How can a small helical protein grip a surface made largely of loops, where basic and acidic side chains lie among tyrosines and exposed backbone? Polar groups that give up water need new partners, and nonpolar ones need a close fit. This site on L-seryl-tRNA(Sec) selenium transferase from Bacillota poses both problems.

Target sequence: MSDNIYEKFNVKKVINASGKMTILGGSRVNSDVLSYMKEGASNFYEVKDLLDKTGEYISRILNVEASYIVSSASSGIAQCIAAAISKEDYSLIMNLYNEDNNKREIIIPKGHIINYGTAIDIPISMGGGRIKEAGYSNKCEIKDVEALINDNTAALIYIKSHHCVQKGILDIDDYIEIGKKYNLPVIVDAAAEEDLIKYYNLGADAVIYSGTKALEGPTSGIVIGKREFINNLKLQGNGIGRVMKIGKENILGLTKAIEIYINKNKLSIMEQEERLNNFNLELNKINGVQAVNKRDEAGRAILRSEIFFDENITKISAVDIIKRLKSGEIKIYTRDYKASLGKIEIDIRDVSDDELNIILTKIKEILKV

Starting minibinder, 78 residues: SEEVLDAVRNLLHVAESPEEVQEFMDIARQKFSLEELEAIYDFLEENKAEYAAINDYFALFFFEIEQLVESRREEEAQ

Backbone model:
Amino acid sequence: MSDNIYEKFNVKKVINASGKMTILGGSRVNSDVLSYMKEGASNFYEVKDLLDKTGEYISRILNVEASYIVSSASSGIAQCIAAAISKEDYSLIMNLYNEDNNKREIIIPKGHIINYGTAIDIPISMGGGRIKEAGYSNKCEIKDVEALINDNTAALIYIKSHHCVQKGILDIDDYIEIGKKYNLPVIVDAAAEEDLIKYYNLGADAVIYSGTKALEGPTSGIVIGKREFINNLKLQGNGIGRVMKIGKENILGLTKAIEIYINKNKLSIMEQEERLNNFNLELNKINGVQAVNKRDEAGRAILRSEIFFDENITKISAVDIIKRLKSGEIKIYTRDYKASLGKIEIDIRDVSDDELNIILTKIKEILKV
Amino acid sequence: SEEVLDAVRNLLHVAESPEEVQEFMDIARQKFSLEELEAIYDFLEENKAEYAAINDYFALFFFEIEQLVESRREEEAQ
Repeated sequence: MSDNIYEKFNVKKVINASGKMTILGGSRVNSDVLSYMKEGASNFYEVKDLLDKTGEYISRILNVEASYIVSSASSGIAQCIAAAISKEDYSLIMNLYNEDNNKREIIIPKGHIINYGTAIDIPISMGGGRIKEAGYSNKCEIKDVEALINDNTAALIYIKSHHCVQKGILDIDDYIEIGKKYNLPVIVDAAAEEDLIKYYNLGADAVIYSGTKALEGPTSGIVIGKREFINNLKLQGNGIGRVMKIGKENILGLTKAIEIYINKNKLSIMEQEERLNNFNLELNKINGVQAVNKRDEAGRAILRSEIFFDENITKISAVDIIKRLKSGEIKIYTRDYKASLGKIEIDIRDVSDDELNIILTKIKEILKV
Repeated sequence: SEEVLDAVRNLLHVAESPEEVQEFMDIARQKFSLEELEAIYDFLEENKAEYAAINDYFALFFFEIEQLVESRREEEAQ
């Protein structure tokens, strides 16, 4: 590549050893995904047909009734809410915010509501929904949900990707059964969840995933669900979906990312150990430094180098090391929320072997070894 | 202190699981004073729109901090 984007726009290079960080653009995209995005960007398609055909393909490889690509998990929420309200009624689709239609109440457990600055109420409201909070922040039972159901109830929504309060809140199984009992669609926000079929198989009408998290695709989302609900979701492209369009390159990129995800053999723990072996050995030669591999806290097949800096020996704190890693000509971002314990974690999912050497060299320079 | 808030900012950018939030909360229970916990709470309140938009676990973290602040205030009032 002859253009150096960093020089042209005066932006600094970044080594992302933090895993996935939104301010850095998420994660590095697989080369096969990039090839599909290049194909999509370089050619023309009837975009509605492309969305229909990629949705059919994804449904087939997942063995589910239907799926549909959207521009993000958040836009997926908004469009699913709109679909629950307007269904196939063209008048409602085009006039979603019609004051005369009161059947727009969306029930959500209060513990899943984010009065702590989350955007969950925004996509629900953009979809035309009126939030009805069930129960308490740390207690929601079946009866709390049922007490809110009335003739104006359009849907139930359940948030899995926010895991913020689970103790005392009814299980998703029970929530879906309420939907069946009252003939109401159940929408599941599963943006960061790894299992693409679990909530669909439990009977959810729509399950929403981010394209950039577990799937490691471009900016996008996927909604997996029942045929009728997904058909109504597609119709929202004539309404609010017009301001939430996804580009053809991202449709193809996400489709390839999902294909890879379903078939992927993840980098084995042994392979990650091999990549980190020399890095840790070199660090462990440094007086006051201990580097060991640590398995992902949620049990995923992810290995990170956890580096302890004993300030009494190194004469520089982990906090100061972190600052220097971020402030060089190449900004190095790490997982460092344990800095008060003298600890930094290096996540190598988006770090090349050359970049890992740059990190090692920089740490040695900071410690003057 | 600003060092505590820097760790909070990092957590809110990198957390991919509730277990990571819990790991930070264990540190907070052991290491942070009520004053520091209240500073975290104030930071989260002031910046909630921004961080809620970028991290799926922001709400969990905010809730856990709120509960810890309330619990610690009750202990110190006794």

All structures here are computed, and effects on binding are estimated from those models rather than measured. Each round edits the working design, the best binder so far, and its edits are kept only if they improve on it.

What does E16D/P18S/K31A do in the binder's first loop and helix 2?

Prediction: It gives a far poorer predicted binder, with no reliable placement on the target. E16 originally forms salt bridges with target R300, R335 and R349, while P18 and K31 make little contact. Aspartate keeps the charge but may lack the reach.

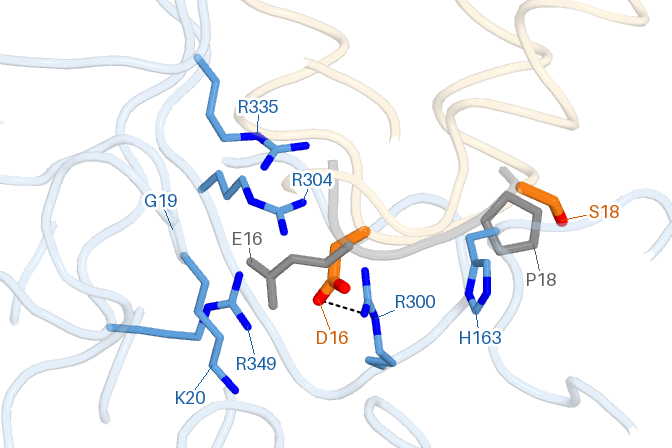
E16D/P18S near target R300, R335 and R349, with old side chains gray, new ones orange and target residues blue. These views use one predicted model apiece and draw its polar contacts as dashes; some don't hold up in repeat predictions, and the text doesn't count them.

How do the aromatic rings of V14H/L60Y fare in helices 1 and 4?

Prediction: The design ranks far worse, and its binding mode is uncertain. In the working design, V14 rests against target R335 and Y337, and L60 against target C164. Either larger side chain could disturb that fit.

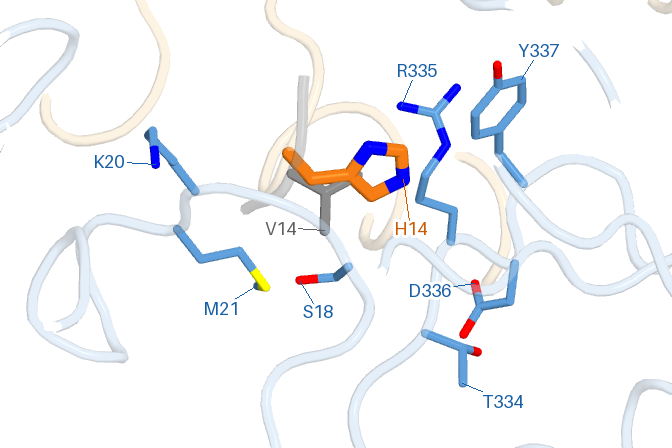
V14H beside target R335 and Y337.

What happens with E16G/E23A/L60Y?

Prediction: Much weaker binding is predicted, with no dependable placement. The edits remove E16's carboxylate and that of E23 in helix 2, which pairs with target K294 and K338. Lost charge pairing is a plausible cause, though L60Y may contribute.

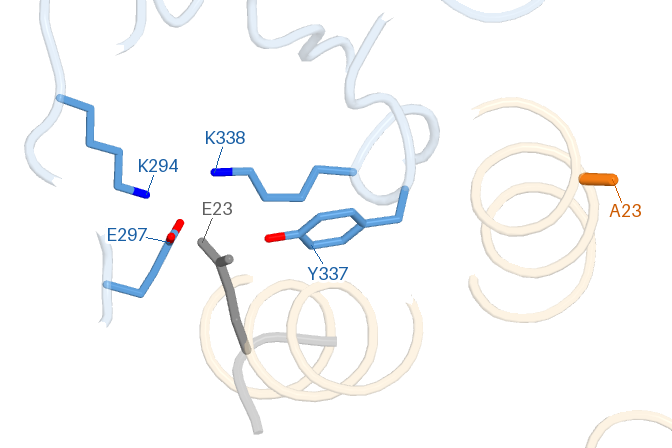
E23A overlaid on the earlier pose, among target K294, E297, Y337 and K338.

What about L11W/D56S, in helix 1 and the loop before helix 4?

Prediction: This pair ranks worse. Tryptophan keeps leucine's contact with target Y337. Serine still touches target H162, but loses aspartate's contact with target S161 and salt bridge to target K213, which may explain the decline.

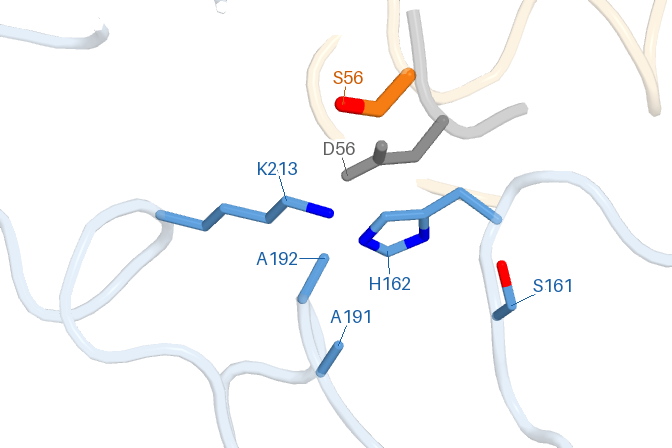
D56S near target S161, H162 and K213.

What follows from E3R/N10K/E19L in helices 1 and 2?

Prediction: The set is predicted to be severely damaging, and no trustworthy complex emerges. N10 normally hydrogen-bonds to the backbone of target T334, D336 and Y337, a role that suits a compact amide more than a lysine. E3's contact with target V319 and E19's with target E297 and A298 are also at stake, so the blame cannot be apportioned.

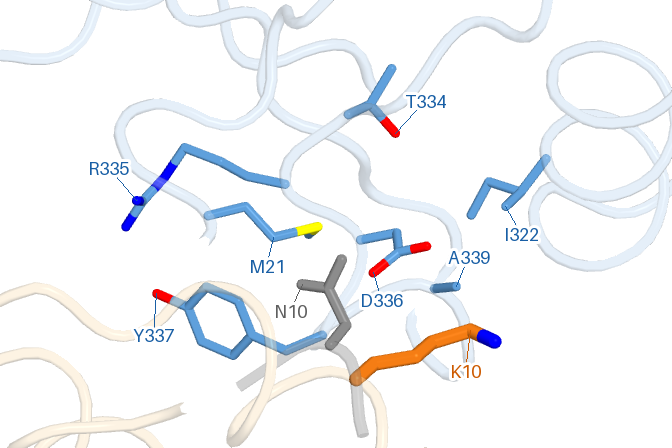
N10K beside target T334, R335, D336 and Y337.

And N10T/S17G, in helix 1 and the loop after it?

Prediction: This ranks far worse, leaving the binder's position unresolved. S17 only grazes target A298, so suspicion falls on threonine, which may be too short to reproduce asparagine's hydrogen bonds. Glycine could also loosen the loop.

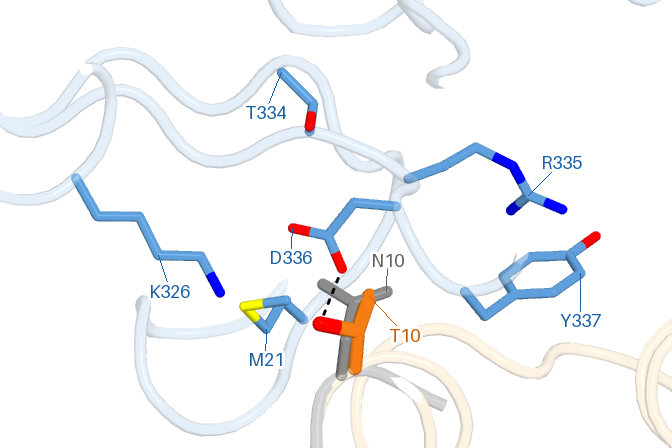
N10T beside target T334, D336 and Y337.

How does L11I/E23Q/F62N compare?

Prediction: The edits are predicted to be tolerated, leaving the rank about level, and are not kept. I11 still meets target Y337. Q23 loses the lysine salt bridges but also ends the like-charge proximity to target E297 and E345, perhaps an even trade. In helix 4, N62 gives up contact with target Y116.

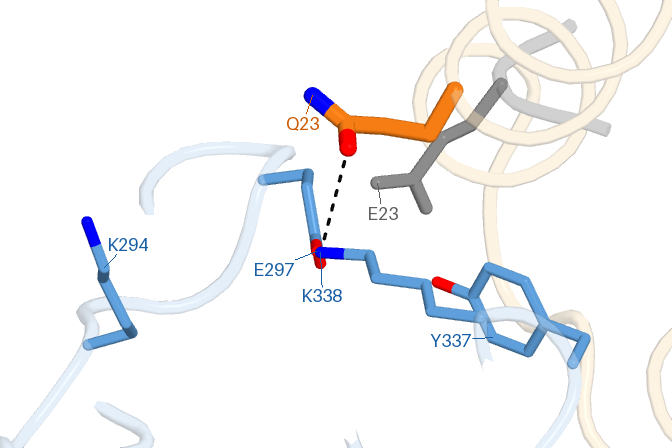
E23Q with target K294, E297, Y337 and K338.

What does A59P/L60F do near the start of helix 4?

Prediction: Predicted binding is essentially unchanged, and the working design stays. Position 59 trades target I114 and C164 for target Y116, while F60 only brushes target C164. This suggests that the original packing here contributes little.

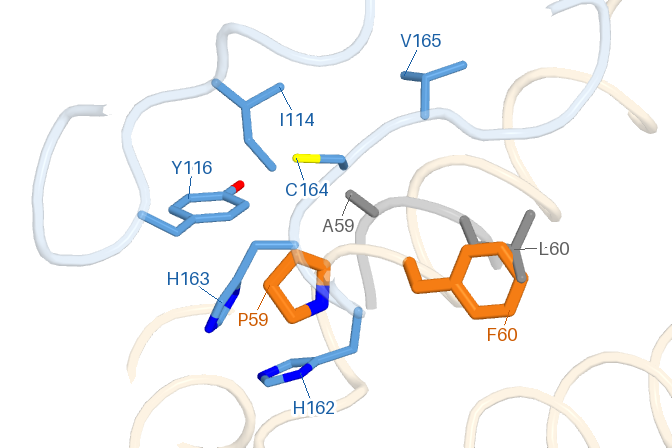
A59P/L60F near target I114, Y116 and C164.

How does L11F/K48E fare in helices 1 and 3?

Prediction: It makes a better predicted binder and becomes the working design. F11 keeps the contact with target Y337, where two aromatic rings may fit well. E48 loses lysine's contact with target Y116 in this model, though added negative charge might suit the site's basic residues. The contacts do not reveal which edit helps.

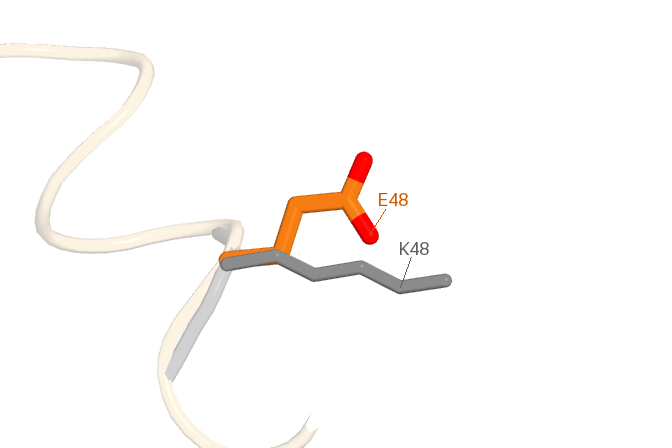
K48E with the old binder overlaid on the new pose and no target residue near enough to draw.

What is the effect of V14S/E16D?

Prediction: The variant is predicted to bind much more weakly and cannot be placed with confidence. Serine removes nonpolar surface that lies against target R335 and Y337, and aspartate shortens the side chain reaching target R300 and R349. Either could be responsible.

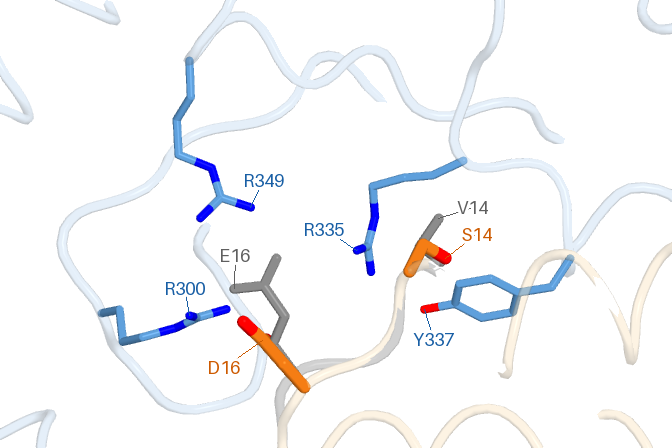
V14S/E16D overlaid on the earlier pose, with target R300, R335, Y337 and R349.

What about E23Y/K31H/F32Y, in helix 2 and the following loop?

Prediction: These edits are predicted to be advantageous and join the working design. Y23 hydrogen-bonds to target K294 and K338 and lies against target E297, Y337 and K338. A neutral ring with a hydroxyl plausibly satisfies the lysines without repelling the nearby glutamates. H31 retains contact with target L341, and Y32 has no steady partner. Elsewhere, binder E16 gains a hydrogen bond to the target's K20 backbone and regains its salt bridge to target R335. Y23 is a likely contributor, but is not tested alone.

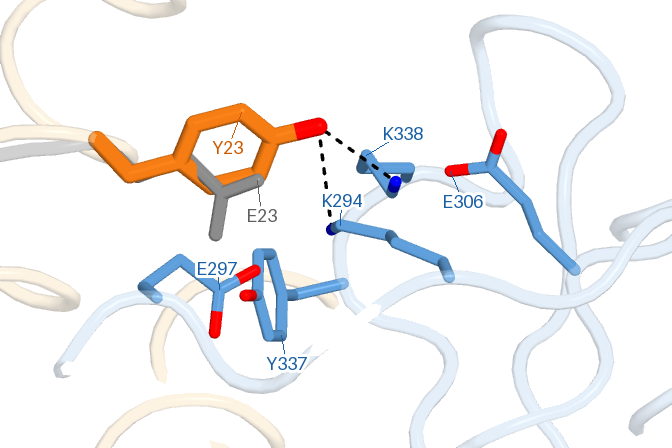
E23Y with the old binder overlaid on the new pose, among target K294, E297, Y337 and K338.

What happens with H31W/I54H in helices 2 and 3?

Prediction: The pair ranks far worse. W31 still touches target L341, and H54 preserves both the packing and the backbone hydrogen bond with target T22. Binder E20 stops packing against target Y337, but the contacts hardly explain so large a drop.

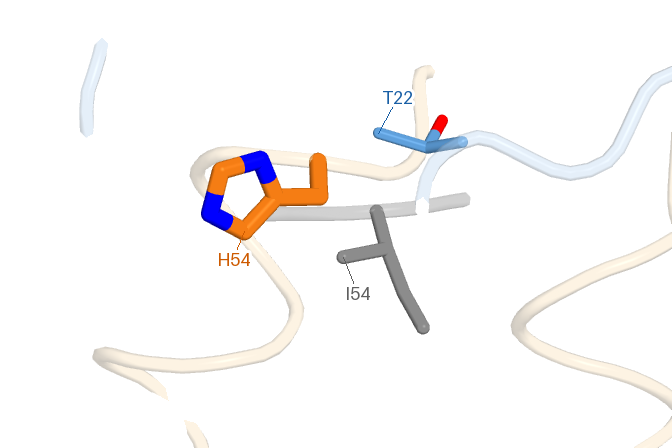
I54H beside target T22.

How does N10E/E48K/A59D compare?

Prediction: It is a much poorer predicted binder. E10 gains a salt bridge to target K326, but loses asparagine's hydrogen bonds and brings a negative charge close to target D336. Binder E16 also loses its bridge to target R335. These costs appear to outweigh D59's new hydrogen bonds to the backbone of target G117 and T118. Position 48 touches target Y116 both before and after.

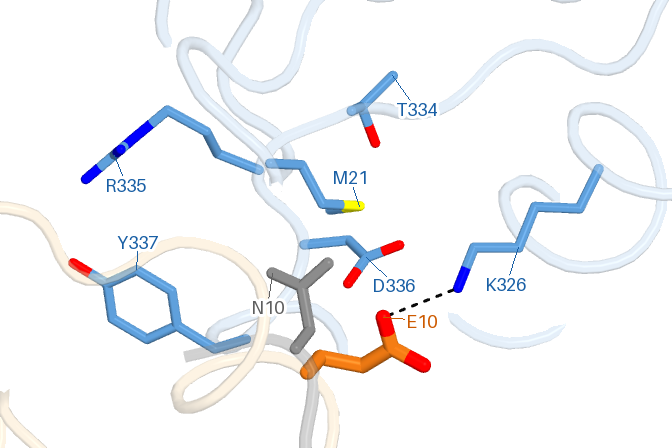
N10E among target K326, T334, D336 and Y337.

What does E3S/V14I do in helix 1?

Prediction: Far weaker binding is expected. S3 loses contact with target V319. I14 still rests on target R335 and Y337, but its backbone no longer hydrogen-bonds to that arginine, and binder E16 loses its links to target K20 and R335. One extra carbon may be enough to displace this network, although E3S could share the blame.

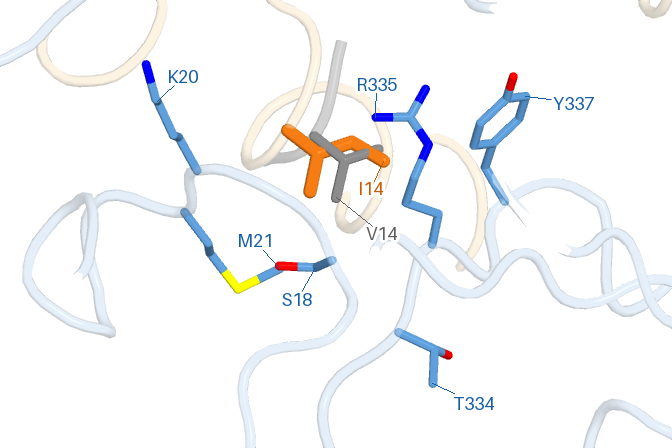
V14I near target K20, R335 and Y337.

What follows from F11L/E16L/F24Y?

Prediction: The combination is predicted to be highly damaging, with no reliable binding mode. F11 and F24 both lie against target Y337 in the working design. Leucine at 11 is compatible with the starting complex, so the likelier cause is L16's inability to pair with arginines, though the hydroxyl of Y24 might also interfere.

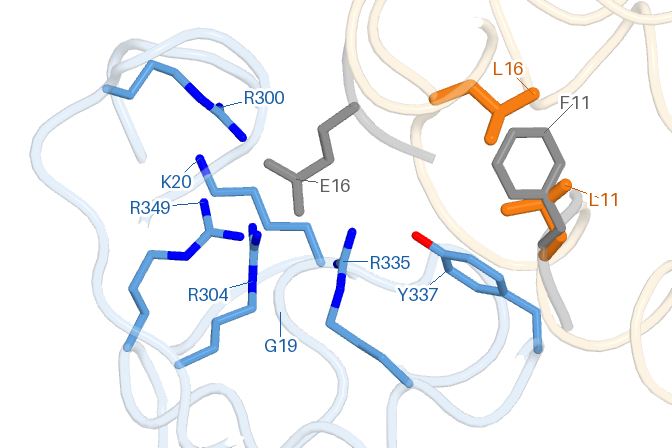
F11L/E16L overlaid on the earlier pose, with target R300, R335, Y337 and R349.

How does E16A/A59R fare?

Prediction: It ranks far worse. A16 merely grazes target R300, and R59 loses alanine's contact with target H163. Binder E20 picks up a salt bridge to target R300 but leaves target Y337, apparently a poor substitute for E16's interactions. Binder I54 also loses its backbone hydrogen bond to target T22.

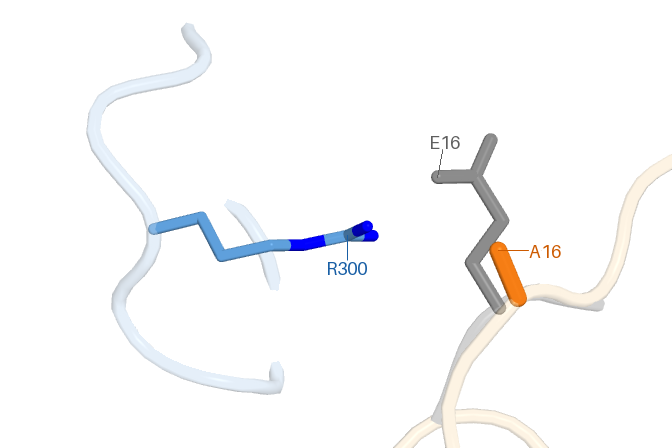
E16A beside target R300, with the old binder overlaid on the new pose.

The best design overall carries L11F/E23Y/K31H/F32Y/K48E. It ranks far better than the start, and its interface is predicted with confidence.

Final sequence: SEEVLDAVRNFLHVAESPEEVQYFMDIARQHYSLEELEAIYDFLEENEAEYAAINDYFALFFFEIEQLVESRREEEAQ

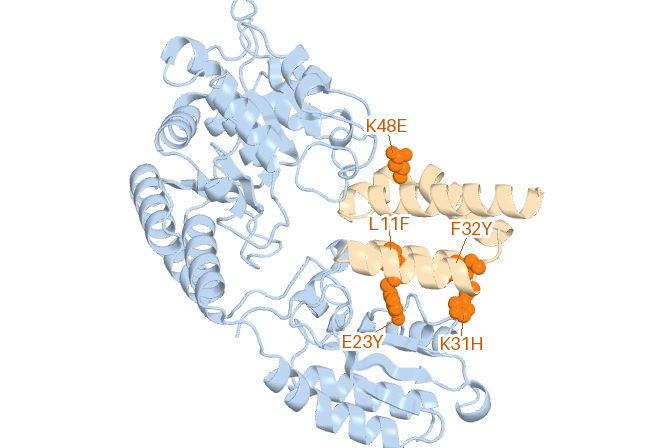
The final complex, with the target pale blue, the binder pale orange and side chains that differ from the start as orange spheres.

What, then, does this target want? Because the edits come in groups, lessons about single positions are inferences. The predictions favor an interface centered on target residues 334 to 338 and the nearby arginines. On the binder, that means asparagine at 10 to hydrogen-bond with exposed backbone, a compact valine at 14, and glutamate at 16 with the charge and length to reach target R300, R335 and R349.

Around this core, they favor phenylalanines at 11 and 24 against target Y337, a neutral, hydrogen-bonding tyrosine at 23 amid mixed charges, isoleucine at 54 on target T22, and aspartate at 56 facing target K213. Helix 4 appears more forgiving. The edits to avoid are those that replace the amide at 10, resize the side chain at 14, or shorten or neutralize the acid at 16, since every variant containing one is a far poorer predicted binder.